# Side-chain edits in a minibinder against a DUF1801 domain-containing protein

The binder covered a surface of loops and an adjoining helix on its target, a DUF1801 domain-containing protein from Eubacteriales. All structures and outcomes were computed rather than measured, and real binding may differ.

Target sequence: MPRTTIQVSFQDAQAHVHEAVKKILLEAGYHEVAYGDEIVWKKGTGMLTAMQYIKVTYQGNTLFLSGWTRVGLGQYGFKEQDLEGFVAAIPKKMVKKVMERIQSAVAHM

Starting binder, 71 residues: SREEIREVIRALRFHIRLYRIALRLFRRALRRGDSRGADYFAEAIEFNRENIEYLLDKLEELIEEEEAEEQ

The starting binder could not be placed reliably on the target. Each binder mutant was compared with its parent, the best design up to that point.

## 1. Asn48Ile/Lys58Ile

Modeling suggested that, upon Asn48Ile/Lys58Ile, the binder lost affinity. Both edits made polar positions in its second helix hydrophobic. Neither design had a reliable placement, so contacts could not explain the loss.

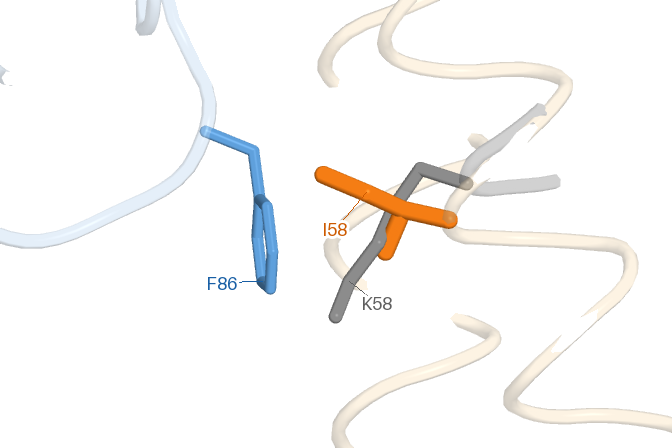
Lys58Ile near target Phe86, with the old side chain gray, the new one orange and target residues blue. Here and below, any dashes link polar atoms that lie close in one sampled model; some don't hold up in repeat predictions, and the text doesn't count them.

## 2. Asn48Val/Asn51Met/Tyr54Phe

Asn48Val/Asn51Met/Tyr54Phe seemed to hurt predicted binding. The edits removed hydrogen-bonding groups from the second helix, but the binder's position remained uncertain, as did the cause.

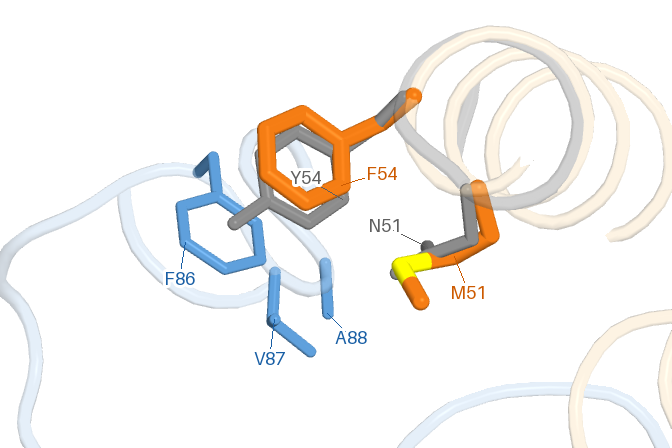
Asn51Met/Tyr54Phe near target Phe86, Val87 and Ala88, with the parent overlaid on the mutant's pose.

## 3. Glu4Met/His15Tyr

Glu4Met/His15Tyr appeared to impair modeled binding. The first helix lost a negative charge and gained a larger aromatic ring, again without an interface dependable enough to interpret.

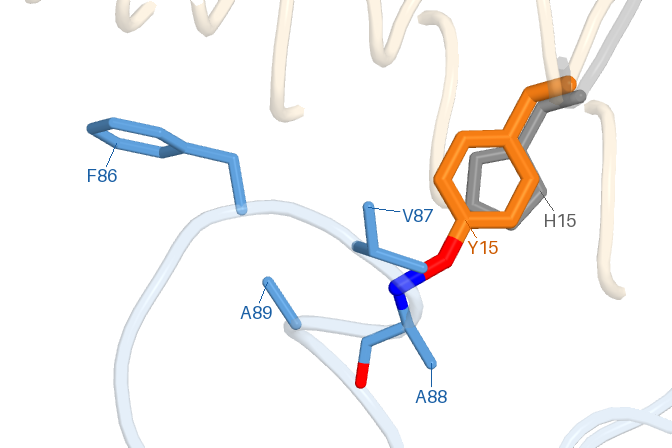
His15Tyr beside target Phe86 through Ala89.

## 4. Glu7Val/Leu18Tyr/Leu55Phe

With Glu7Val/Leu18Tyr/Leu55Phe, the binder was expected to bind less tightly. Removing a charge and adding aromatic bulk to both helices left its placement unresolved. The starting design remained the parent.

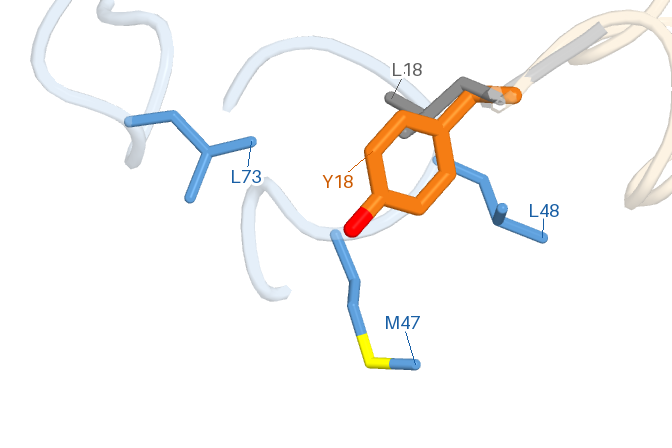
Leu18Tyr near target Met47, Leu48 and Leu73, with the parent overlaid on the mutant's pose.

## 5. Glu4Arg/Phe14Tyr

The modeled complex suggested that Glu4Arg/Phe14Tyr tightened binding, and a defined interface emerged. In the binder's first helix, Tyr14 lay against target loop residues Val71, Leu73, Tyr76 and Val87, whereas Arg4 only grazed target Phe86. Tyrosine offers such a hydrophobic patch an aromatic ring with a polar tip, making it the likelier contributor, although neither edit was tested alone. Both were carried forward.

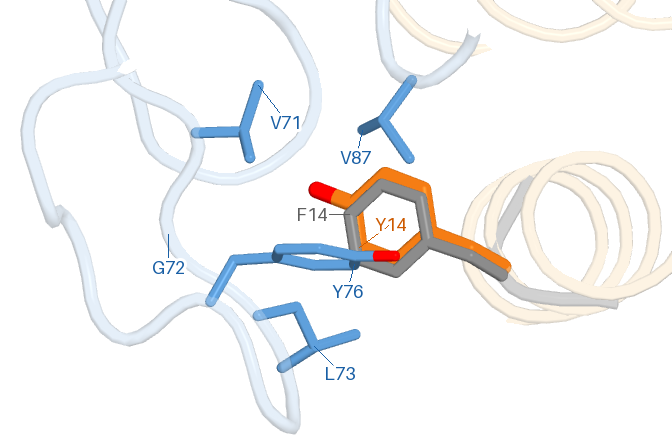
Phe14Tyr among target Val71, Leu73, Tyr76 and Val87.

## 6. Glu50Asp/Asn51Asp/Leu55Asn

Modeling suggested that, upon Glu50Asp/Asn51Asp/Leu55Asn, the binder gained affinity. In its second helix, Asn55 replaced leucine's packing against target Phe86 with a hydrogen bond to that residue's backbone. Binder Asp51 kept the hydrogen bonds to the backbone of target Ala89 and Ile90 and added contact with Ala88. A carboxylate plausibly suited this start of a target helix, where backbone NH groups typically lack partners.

Binder position 50 stayed marginal, while binder Phe47 gained contact with target Leu48 and Ala88. All three edits were kept, their separate contributions unknown.

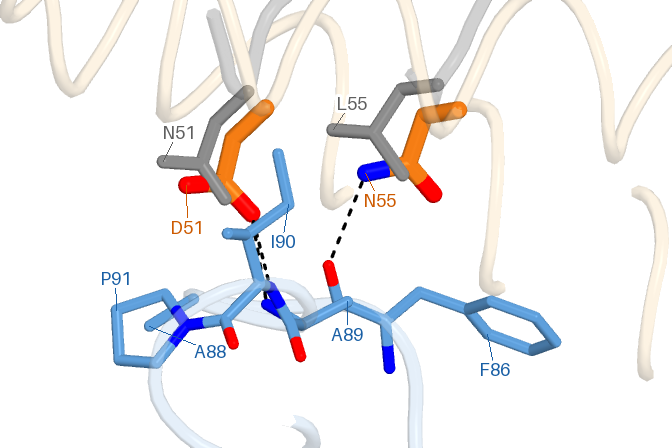
Asn51Asp/Leu55Asn beside target Phe86 and Ala88 through Pro91.

## 7. Val8Met/Glu43Ser

Val8Met/Glu43Ser seemed to hurt predicted binding. Binder Met8 met target Phe86 as valine had, and Ser43 lost a faint contact with target Thr49. Binder Ala11 left target Val87, and binder Phe47 shifted from target Leu48 and Ala50 toward Ile90 and Met94. The longer methionine may have nudged the binder aside.

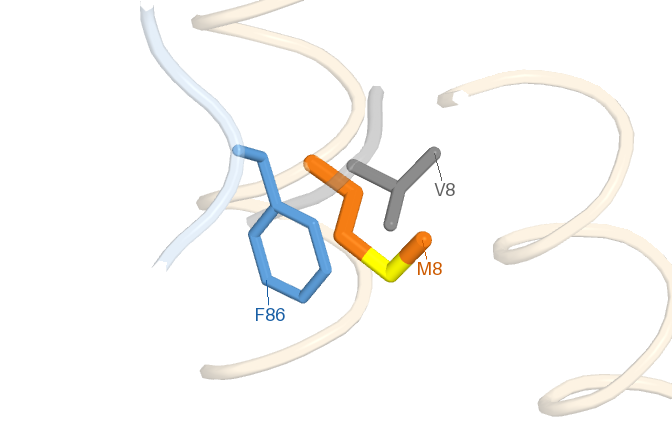
Val8Met next to target Phe86.

## 8. His15Leu/Lys58Gly

His15Leu/Lys58Gly appeared to impair modeled binding severely, leaving no reliable placement. In the parent, His15 had hydrogen-bonded to the backbone of target Ala88, and Lys58 had rested on target Phe86. Leucine cannot form that bond, and glycine both removes the side chain and destabilizes helices, so either edit could have been responsible.

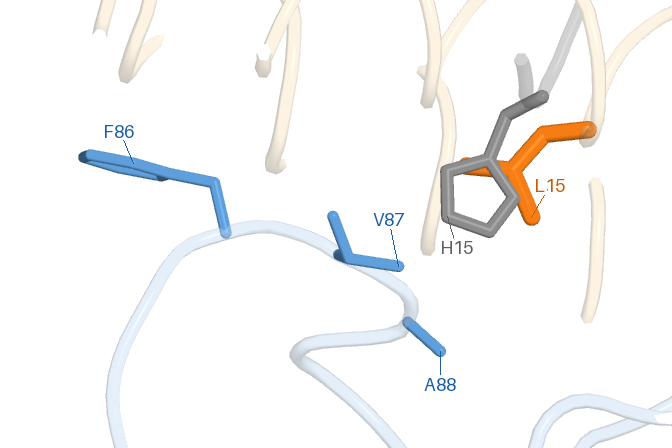
His15Leu beside target Phe86, Val87 and Ala88.

## 9. Arg4Glu/Asn55Gln

With Arg4Glu/Asn55Gln, the binder was expected to bind far less tightly, and its position became uncertain. Glutamine, one methylene longer, may have missed the hydrogen bond from binder Asn55 to the backbone of target Phe86. Binder Arg4 had only brushed that residue, but an effect of reversing its charge could not be excluded.

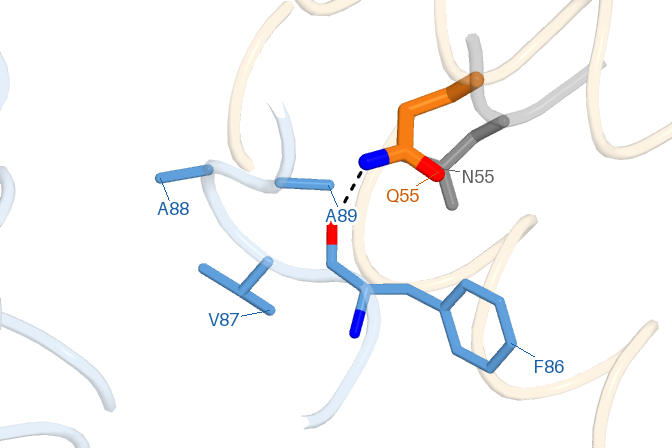
Asn55Gln beside target Phe86 through Ala89.

## 10. Ala44Asp/Lys58Tyr

The modeled complex suggested that Ala44Asp/Lys58Tyr loosened binding. Binder Asp44 stayed against target Leu48 and added a hydrogen bond to Thr49, while binder Tyr58 kept contact with target Phe86. However, binder Tyr40 lost packing and backbone hydrogen bonds along target Gly46 to Leu48. The new bond perhaps failed to repay the cost of placing a charge beside leucine.

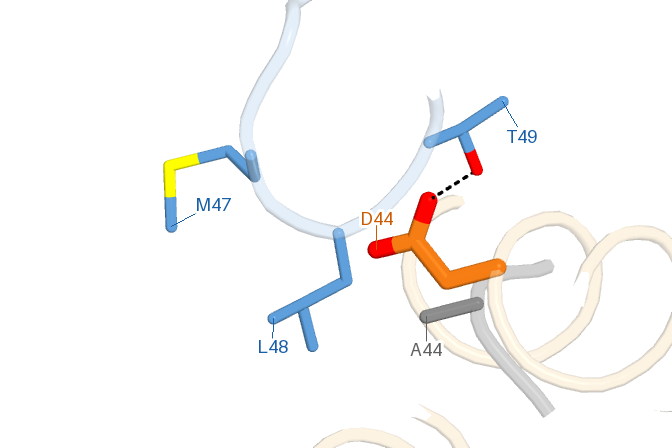
Ala44Asp near target Met47, Leu48 and Thr49.

## 11. Val8Pro/Asp51Arg

Modeling suggested that, upon Val8Pro/Asp51Arg, the binder lost much of its affinity and no longer settled on a site. Proline probably distorted the first helix where valine had met target Phe86. Arginine, long and positive, seemed ill-suited to replace aspartate's hydrogen bonds to the backbone of target Ala89 and Ile90.

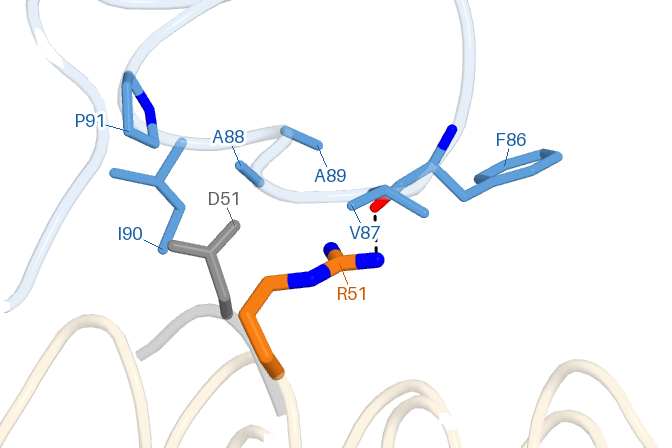
Asp51Arg alongside target Phe86 through Pro91.

## 12. Tyr14Leu/Tyr54Met

Tyr14Leu/Tyr54Met seemed to hurt predicted binding badly. Binder Leu14 still touched target Tyr76 and Val87 but lost Val71 and the hydrogen bond to the Leu73 backbone. Binder Met54 preserved contact with target Ala89, Ile90 and Lys93. This pointed to the missing ring and hydroxyl at position 14, although binder Tyr40 and Phe47 also lost some packing.

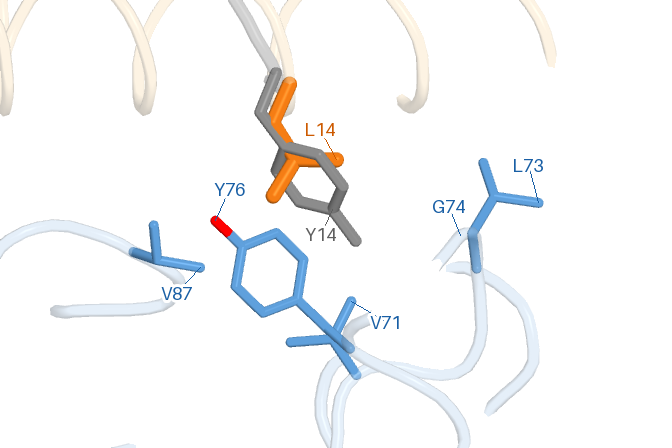
Tyr14Leu among target Val71, Leu73, Tyr76 and Val87.

## 13. Glu43Ala/Phe47Val/Asp51His

Glu43Ala/Phe47Val/Asp51His appeared to impair modeled binding. Binder Phe47 had bridged the target's Leu48 loop to Ala88 and Pro91, whereas the smaller valine reached only target Thr49. Binder His51 kept the hydrogen bond to the backbone of target Ile90 but lost that to Ala89. Either change probably mattered more than removing the peripheral binder Glu43.

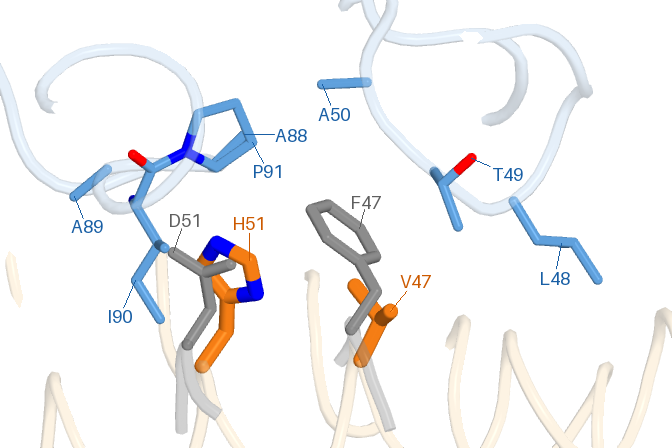
Phe47Val/Asp51His with target Leu48 through Ala50 and Ala88 through Pro91.

## 14. Tyr40Met/Glu64Ala

With Tyr40Met/Glu64Ala, the binder was expected to bind far more tightly. Its Tyr40 had hydrogen-bonded to the backbone of target Met47 and Leu48, yet methionine merely skimmed target Thr45 and Met47. Binder Phe41 now reached target Met47, and binder Phe47 traded target Leu48, Ala50 and Ala88 for Ile90 and Met94.

Removing the ring may have let the second helix reseat, although similar Phe47 shifts had occurred in poorer mutants. Binder position 64 made no lasting contact before or after, but losing its charge could have contributed. Both edits were carried forward.

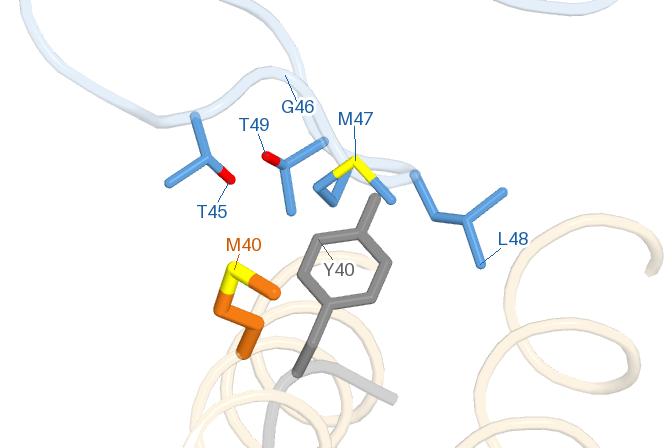
Tyr40Met beside target Thr45 through Thr49.

## 15. Ile21Arg/Ala22Ile

The modeled complex suggested that Ile21Arg/Ala22Ile greatly loosened binding. Binder Ile21 had leaned on target Leu48, whereas Arg21 only grazed target Leu73, and Ile22 found no steady partner. Binder His15, Leu18 and Phe41 also lost packing against target Ala88, Leu48 and Met47, respectively. The charge likely disrupted the hydrophobic cluster around target Leu48.

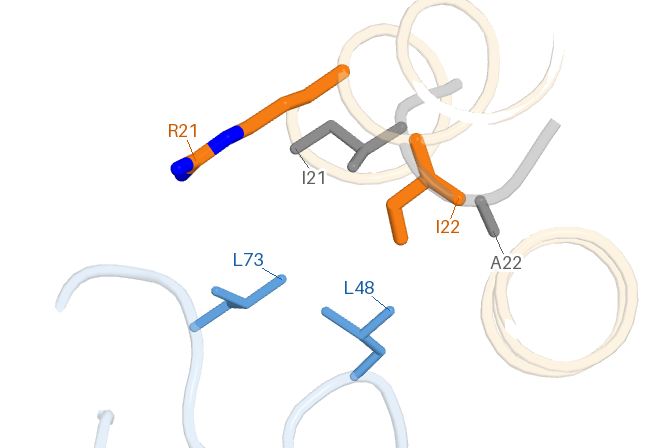
Ile21Arg/Ala22Ile near target Leu48 and Leu73.

## 16. Arg4Tyr/Val8Trp/Phe41Met

Modeling suggested that, upon Arg4Tyr/Val8Trp/Phe41Met, the binder's affinity fell sharply. Its Tyr4 and Trp8 both contacted target Phe86, but binder Asn55 lost its hydrogen bond there and Lys58 its packing, possibly through crowding. Binder Met41 kept target Leu48 but lost Met47. The parent was retained.

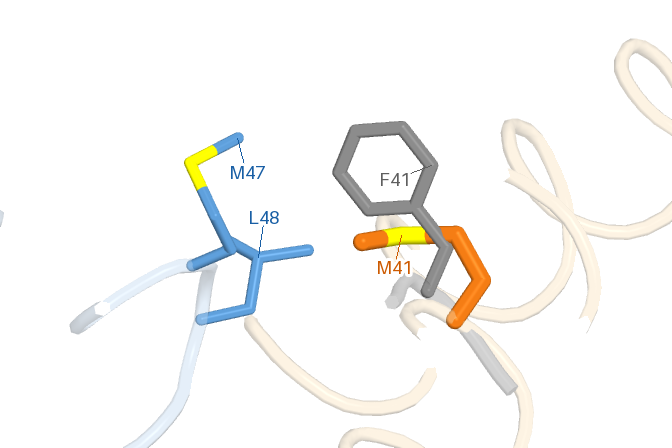
Phe41Met beside target Met47 and Leu48.

## What the predictions favored

The best design was mutant 14, which carried Glu4Arg/Phe14Tyr/Tyr40Met/Glu50Asp/Asn51Asp/Leu55Asn/Glu64Ala. It had a confidently modeled interface and was predicted to bind far better than the starting binder.

Final sequence: SRERIREVIRALRYHIRLYRIALRLFRRALRRGDSRGADMFAEAIEFNRDDIEYNLDKLEELIAEEEAEEQ

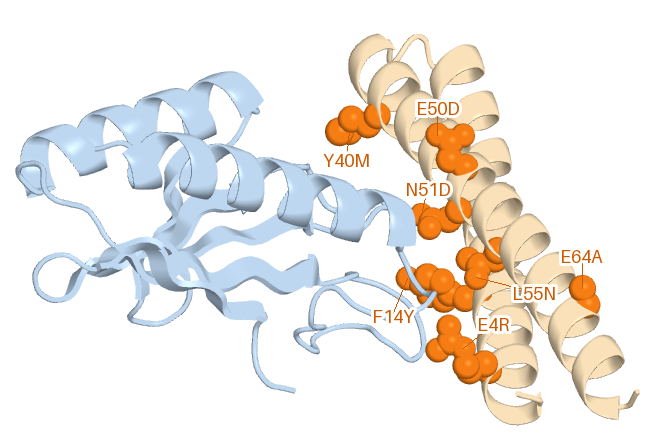
The final complex, with the target pale blue, the binder pale orange and side chains that differ from the start as orange spheres.

The predictions favored a binder that paired hydrogen bonds to the target's backbone with hydrophobic packing, though individual roles were inferred from combined edits. A hydroxyl-bearing ring at binder position 14 reached target Leu73, and histidine at 15 reached target Ala88. Short polar side chains suited the second helix, with Asp51 bonding to target Ala89 and Ile90, and Asn55 to target Phe86.

Nonpolar binder Leu18, Ile21, Phe41 and Ala44 surrounded target Leu48, whose backbone bonded to binder Asn48. The binder's aromatic Phe47 and Tyr54 covered the target helix, while its compact Val8 and Ala11, with Glu7 and Lys58, enclosed target Phe86.

The predictions disfavored mutants with new charges beside target Leu48, extra bulk around target Phe86, or proline or glycine at helical contact positions. They also went against mutants that removed rings at binder positions 14, 15, 41 or 47, or lengthened the side chains at 51 or 55.